An asparagine on a helix of the Edwardsiella piscicida phage tail protein sat at the heart of this site, with leucines beside it, several glutamates nearby and a proline-bearing loop to one side.

The target sequence was: MLYKELLLKPNSSPITIDAFGQKVTIRRLTAMELMEYNNSIDAEKGNAQALSELGVNLFLSALVHRDGSKPSPKELPTAAQVLSCQAQADILQAVTDVQRHSYGTLEEAKKN

The starting binder, a nanobody, was: EVQLVESGGGLVQAGGSLRLSCVASGIKLKPSIMAWYRQPPGNERDWVATIFLKITSYADSVKGRFTVSRDNAKNTLYLQMNSLEPEDTATYYCWDNNNEIWGQGTLVTVSS

The structures and binding effects described here, however plausible, were all computed, and none was measured. Numbering runs sequentially along each chain and follows no antibody scheme. Swaps were always made in the binder, each round starting from the best design so far, the reference.

That asparagine, target Asn57, was initially met by all three binding loops, through Pro31 and Ile33 of CDR1, Phe52 of CDR2 and Asn98 of CDR3. Elsewhere, binder Lys28 formed a salt bridge with target Glu44, and framework Trp47 rested on target Ser72 and Pro73.

Round 1 combined Pro31Thr, Phe52Trp, Lys54Phe and Asn97Phe. Pro31 and Phe52 had both met target Leu54 and Asn57, Lys54 in CDR2 had leaned on target Glu36, and Asn97 in CDR3 had grazed target Pro77 and Thr78. In terms of predicted binding, the set was a long step backward from the reference. It could not be placed reliably on the target, so there were no new contacts to inspect, though the added aromatic bulk may have crowded the interface.

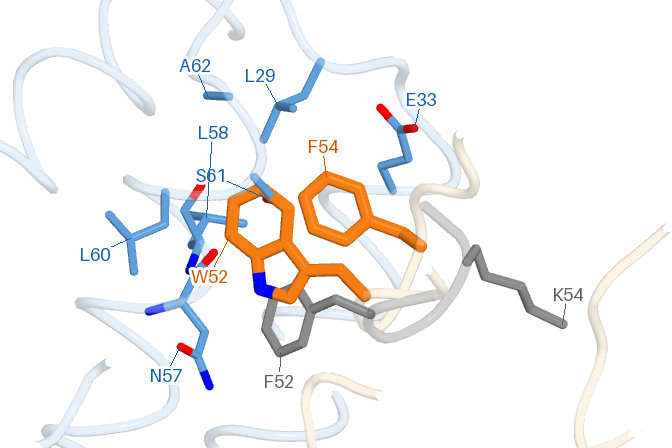
Phe52Trp and Lys54Phe are laid onto the reference pose near target Glu33, Asn57, Leu58 and Ser61, with old side chains gray, new ones orange and target residues blue. Here and below, any dashes link polar atoms that lie close in one sampled model; the discussion ignores those that don't recur across predictions.

Round 2 made Lys30Tyr, Pro31Ile and Ile33Gln in CDR1 and Leu53Arg in CDR2. Lys30 had skimmed target Ser40, Pro31 and Ile33 had covered target Leu54 and Asn57, and Leu53 had lain against target Glu36 and Tyr37. Relative to the reference, these swaps made a far poorer predicted binder, with no dependable pose. Putting polar side chains in place of two aliphatic ones at the interface may have cost it nonpolar packing.

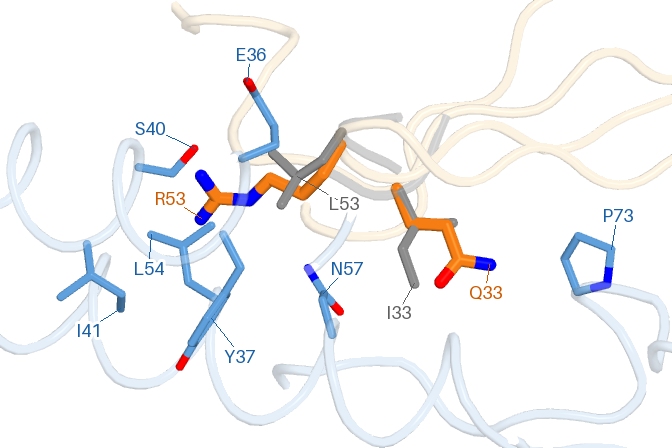
Leu53Arg and Ile33Gln are overlaid on the reference pose beside target Glu36, Tyr37, Asn57 and Pro73.

Round 3 tried Ser32Asp, Leu53Thr, Ser57Thr and Glu100Asp. Ser32 in CDR1 had just reached target Asn57, and Leu53 had covered target Glu36 and Tyr37. Ser57 in CDR2 had touched target Lys70, and Glu100 in CDR3 target Thr78. Carrying these swaps, the nanobody was predicted to bind far worse than the reference. Its placement was uncertain, but an aspartate at position 32 would plausibly be unwelcome near such acidic helices.

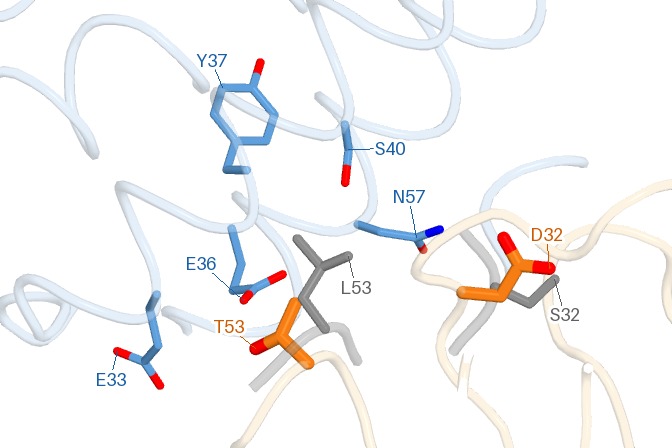
Leu53Thr and Ser32Asp appear with target Glu36, Tyr37, Ser40 and Asn57.

Round 4 paired Ala35Lys, at the end of CDR1, with Glu100Arg. The alanine had brushed target Pro73, and the glutamate had rested on target Thr78. The variant was expected to lose a great deal of affinity, and no trustworthy complex emerged. Position 35 is usually tucked in among neighbouring side chains, so a long, charged lysine may have lacked room.

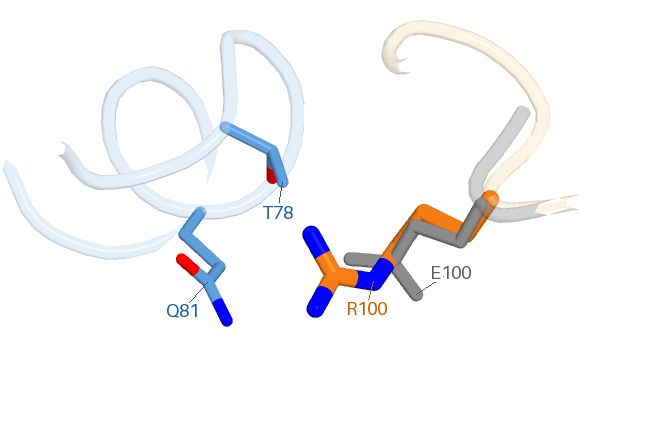
Glu100Arg is superimposed on the reference pose next to target Thr78 and Gln81.

Round 5 brought Pro31Ser, Ser32Tyr, Phe52Leu and Ser57Arg. The first three positions had gathered around target Asn57, with Phe52 also lying on target Leu54 and Leu58, while Ser57 had met target Lys70. By prediction, the variant probably bound far less strongly. No contacts could be assigned. Leucine is hydrophobic but lacks the broad, flat face of phenylalanine, which this stretch of helix may need.

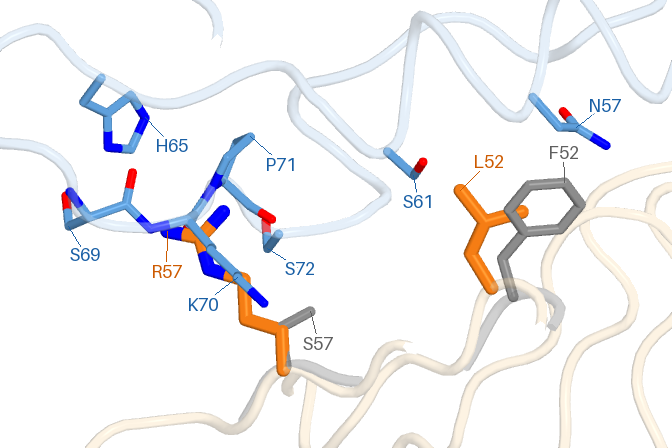
Phe52Leu and Ser57Arg are set on the reference pose among target Asn57, Ser61, Lys70 and Ser72.

Round 6 made Lys54His and Asn97Tyr, where the lysine had lain along target Glu36 and the asparagine at the edge of target Pro77 and Thr78. For computed binding, the pair was a large step back from the reference. Without a credible pose the reason was a guess, but rigid rings may have fitted poorly at either position.

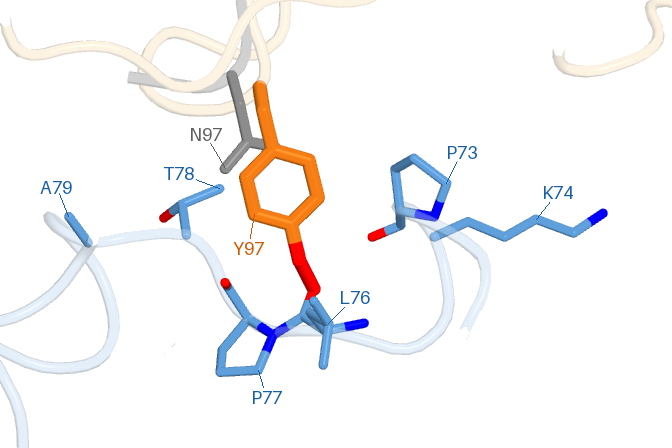
Asn97Tyr is shown with target Pro73, Leu76, Pro77 and Thr78.

Round 7 stayed within CDR2, with Phe52Met and Ile55Leu. Phe52 had covered target Leu54, Asn57 and Leu58, and Ile55 had sat against target Glu33 and Ser61. Compared with the reference, the swaps made a much poorer modelled binder, whose position on the target was unresolved. Both preserved hydrophobicity, which suggested that shape mattered at one or both positions.

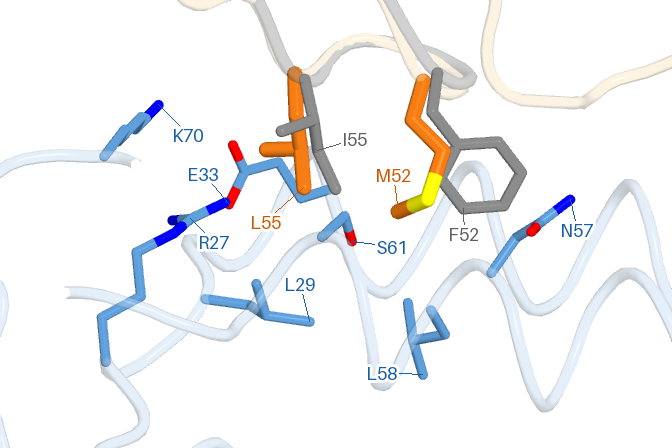
Phe52Met and Ile55Leu are laid onto the reference pose by target Glu33, Asn57, Leu58 and Ser61.

Round 8 combined Pro31Asn, Phe52Tyr, Lys54Arg and Thr56Tyr. Pro31 and Phe52 had shared target Leu54 and Asn57, Lys54 had touched target Glu36, and Thr56 in CDR2 had made a backbone hydrogen bond to target Lys70. With these swaps, the nanobody was predicted to bind worse than the reference, though the loss was smaller than in earlier rounds. Polar groups beside the target leucines may have hurt, but there were no reliable contacts to explain the milder drop.

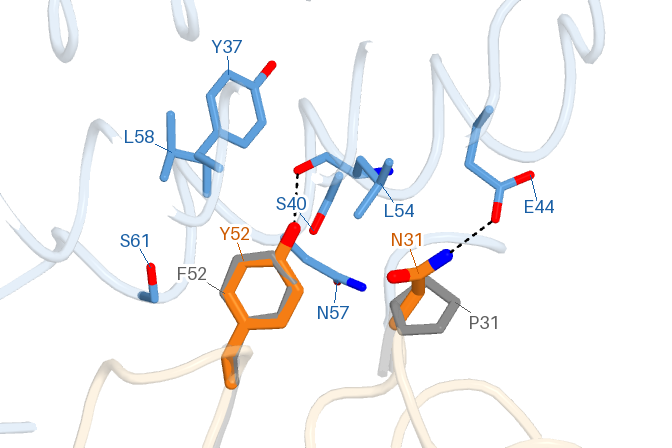
Phe52Tyr and Pro31Asn appear with target Glu44, Leu54, Asn57 and Leu58.

Round 9 tried Ala35Val and Phe52Asn, replacing the alanine that bordered target Pro73 and the ring that lay over target Leu54, Asn57 and Leu58. The variant was predicted to lose much of its affinity, and it found no convincing pose. A short, polar amide would probably make a poor cover for those leucines, although the valine could also have contributed.

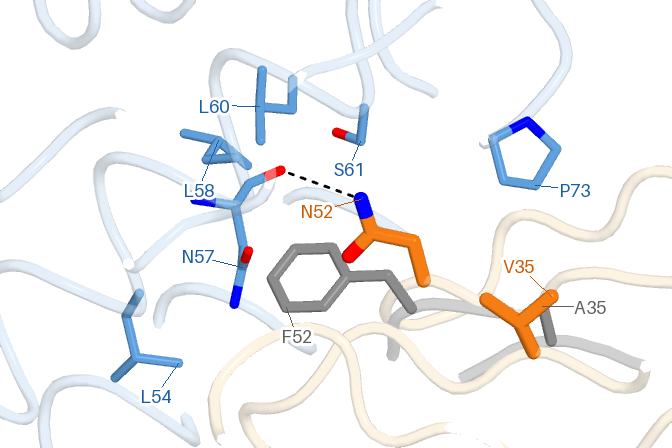
Phe52Asn and Ala35Val are drawn with target Leu54, Asn57, Leu58 and Pro73.

Round 10 made Phe52Leu, Ile55Arg, Thr56Val and Asn97Thr. Phe52 had occupied the target's leucine patch, Ile55 had met target Glu33 and Ser61, Thr56 had bonded to target Lys70, and Asn97 had skirted target Pro77 and Thr78. As modelled, the variant probably bound much less strongly, so the starting design remained the reference. Its geometry was indeterminate. Any attraction between the arginine and target Glu33 apparently failed to offset the other effects of the swaps.

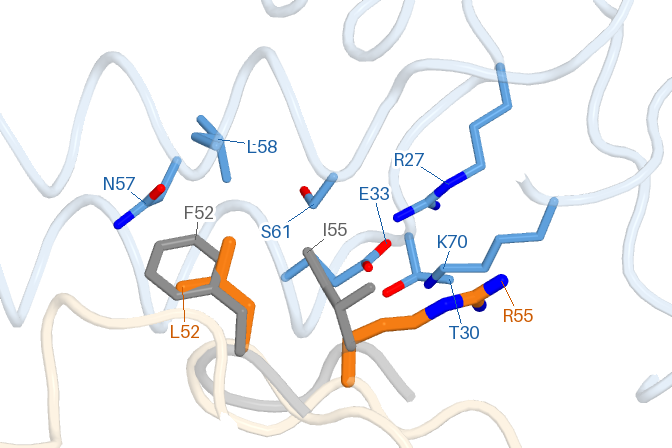
Ile55Arg and Phe52Leu are shown near target Arg27, Glu33, Leu58 and Ser61.

Round 11 paired Pro31Val with Asn97Gln. The proline had rested on target Leu54 and made a backbone hydrogen bond to target Asn57, while the asparagine had only grazed target Pro77 and Thr78. In terms of predicted binding, the pair was an improvement, and it became the reference. Val31 kept the proline's contacts. Gln97 lay against target Pro73 and hydrogen-bonded to the backbone of target Pro77. Binder Trp95 also settled onto target Pro73 and Lys74, and binder Leu53 reached target Ser40. Glutamine's extra methylene plausibly brought its amide within reach of the loop backbone, though neither swap was tested alone.

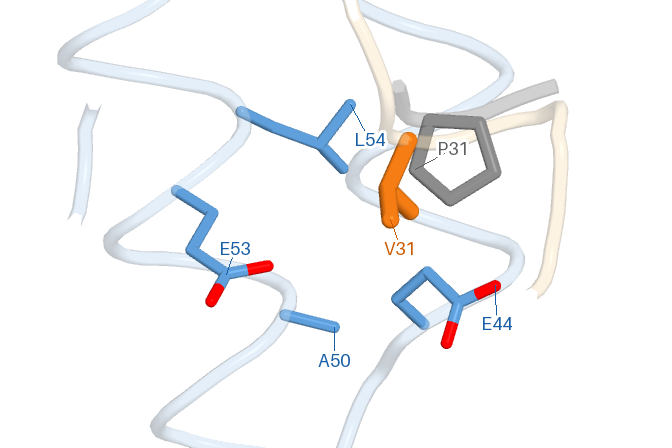
Pro31Val is shown with target Glu44, Ala50, Glu53 and Leu54.

Round 12 applied Lys54Ala, Gln97Asn, Asn98Thr and Glu100Asp to this new reference. Lys54 had touched target Glu36, Gln97 had held target Pro73 and Pro77, Asn98 had hydrogen-bonded to target Asn57, and Glu100 had met target Thr78. Relative to the reference, the result was a far poorer predicted binder that could not be positioned with confidence. Shortening the CDR3 side chains together may have pulled their polar groups out of range.

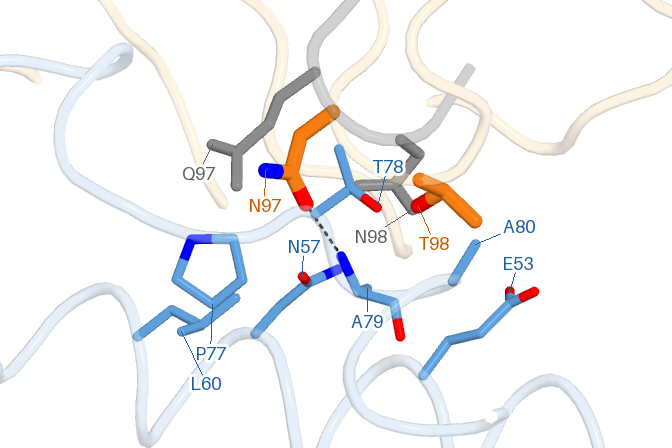
Gln97Asn and Asn98Thr appear beside target Asn57, Pro77, Thr78 and Ala79.

Round 13 combined Lys30Arg, Ser32Arg, Leu53Gly and Lys54Ala. Lys30 had lightly touched target Glu44 and Leu54, and Ser32 target Asn57. Leu53 had spread over target Glu36, Tyr37, Ser40 and Leu54, while binder Lys54 had leaned on target Glu36. Carrying these swaps, the nanobody was predicted to bind far better than the reference, and took its place.

Arg30 lay along target Ser40, Ala43 and Glu44, forming a salt bridge with the last, and Arg32 formed one with target Glu53. Gly53 gave up nearly all the leucine's contacts, while Ala54 nestled against target Met32, Glu33 and Glu36. Binder Lys28 and Val31 gained packing against target Glu44, although Asn98 lost its bond to target Asn57. The likely reading was that long, basic side chains reached the glutamates while a trimmed CDR2 sat closer to the helix. Lys54Ala had also been part of the loss in round 12, so it was no guarantee of a gain.

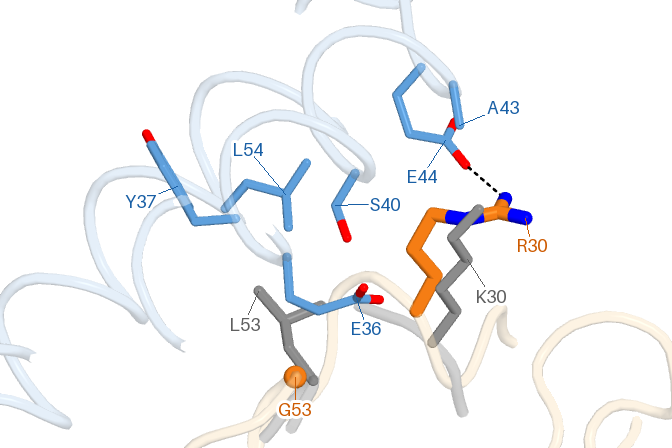
Lys30Arg and Leu53Gly are drawn with target Glu36, Tyr37, Ser40, Ala43 and Glu44.

Round 14 made Gln97Glu and Glu100Arg. Gln97 had rested on target Pro73 and bonded to the backbone of target Leu76 and Pro77, whereas Glu100 now scarcely reached target Thr78. The variant was expected to suffer a large loss of affinity, and it had no reliable pose. A charged glutamate cannot donate hydrogen bonds to backbone carbonyls as glutamine can, which could explain this, but Glu100Arg had also featured in the loss of round 4.

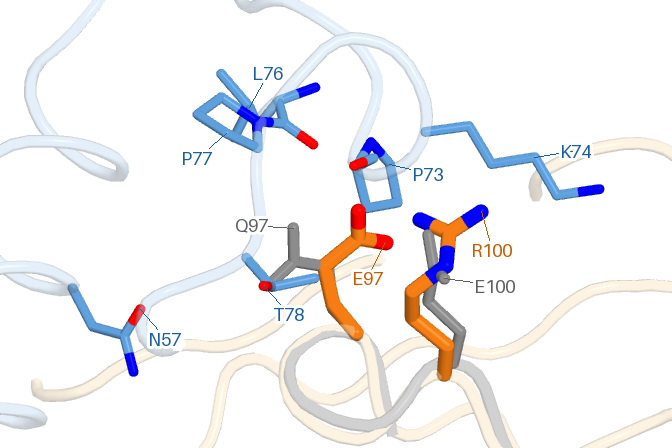
Gln97Glu and Glu100Arg are overlaid on the reference pose near target Pro73, Leu76, Pro77 and Thr78.

Round 15 tried Arg32Lys together with Thr50Pro, Gly53Asn and Ala54Val in CDR2. Arg32 had paired with target Glu53, Thr50 had brushed target Pro73, Gly53 had skimmed target Glu36, and Ala54 had fitted against target Met32, Glu33 and Glu36. By computation, the variant probably bound far less strongly, and its contacts could not be read. Renewed bulk may have pushed CDR2 off the helix, or the proline may have distorted the strand leading into it.

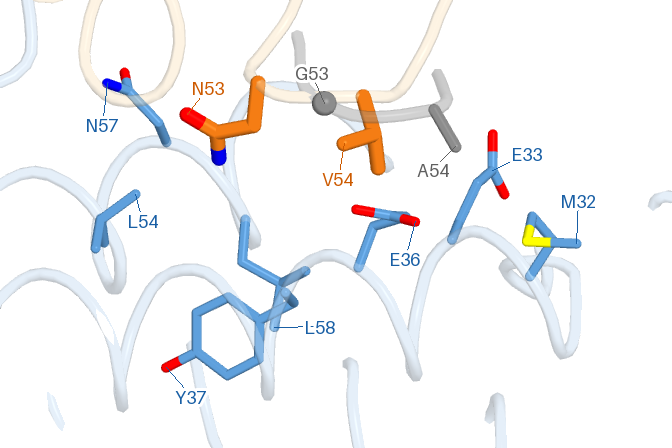
Ala54Val and Gly53Asn are shown with target Met32, Glu33, Glu36 and Tyr37.

Round 16 brought Arg32Glu, Phe52Met, Ile55Leu and Ser57Ala. Arg32 had bridged to target Glu53, Phe52 had covered target Leu54, Asn57, Leu58 and Ser61, Ile55 had met target Glu33 and Ser61, and Ser57 had touched target Lys70. For predicted binding, the set was a major step backward from the reference, with no settled pose. The reversed charge probably repelled target Glu53, and the methionine and leucine pair had already fared badly in round 7.

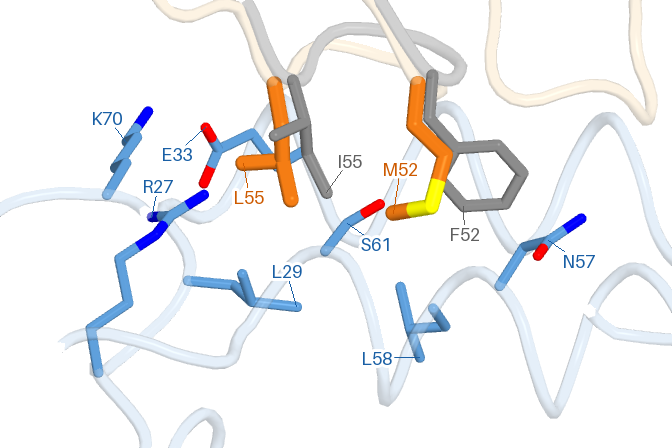
Phe52Met and Ile55Leu are superimposed on the reference pose beside target Leu29, Glu33, Asn57, Leu58 and Ser61.

The best design overall was that of round 13, carrying Lys30Arg, Pro31Val, Ser32Arg, Leu53Gly, Lys54Ala and Asn97Gln. It was predicted to bind far better than the start, with moderate confidence in its modelled interface.

Its sequence was: EVQLVESGGGLVQAGGSLRLSCVASGIKLRVRIMAWYRQPPGNERDWVATIFGAITSYADSVKGRFTVSRDNAKNTLYLQMNSLEPEDTATYYCWDQNNEIWGQGTLVTVSS

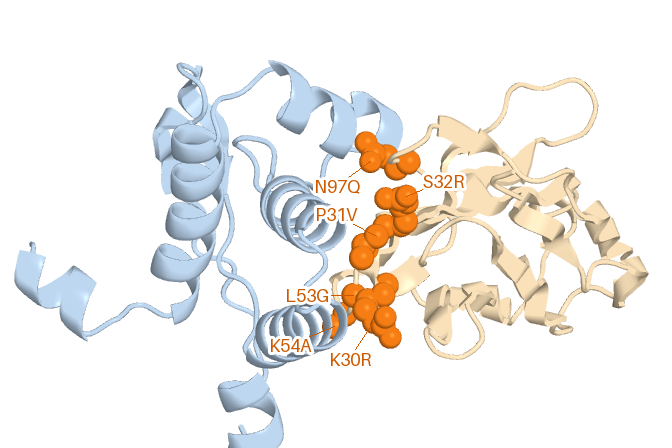
The whole final complex is shown with the target pale blue, the binder pale orange and the side chains that differ from the start as orange spheres.

The predictions favored a basic CDR1, with Lys28 and Arg30 facing target Glu44, Arg32 facing target Glu53, and a compact, nonpolar Val31 on target Leu54. In CDR2 they favored keeping Phe52 over target Leu54, Asn57 and Leu58, followed by very small residues at 53 and 54 and the original Ile55 against target Glu33 and Ser61. Along the target's loop, they favored a glutamine at binder position 97, long enough to bond to the backbone, with the binder's aromatic Tyr37, Trp47, Trp95 and Trp102 gathered around target Pro73 and Lys74.

They disfavored every design that replaced binder Phe52, put an acid at 32, enlarged Ala35, changed Glu100, or set a ring at 54 or 97. Because swaps always came in groups, these were patterns across designs, with no single position isolated. Taken together, they pointed to positive charge opposite the glutamates, a phenylalanine on the leucine patch with little bulk beside it, and a neutral amide reaching the loop.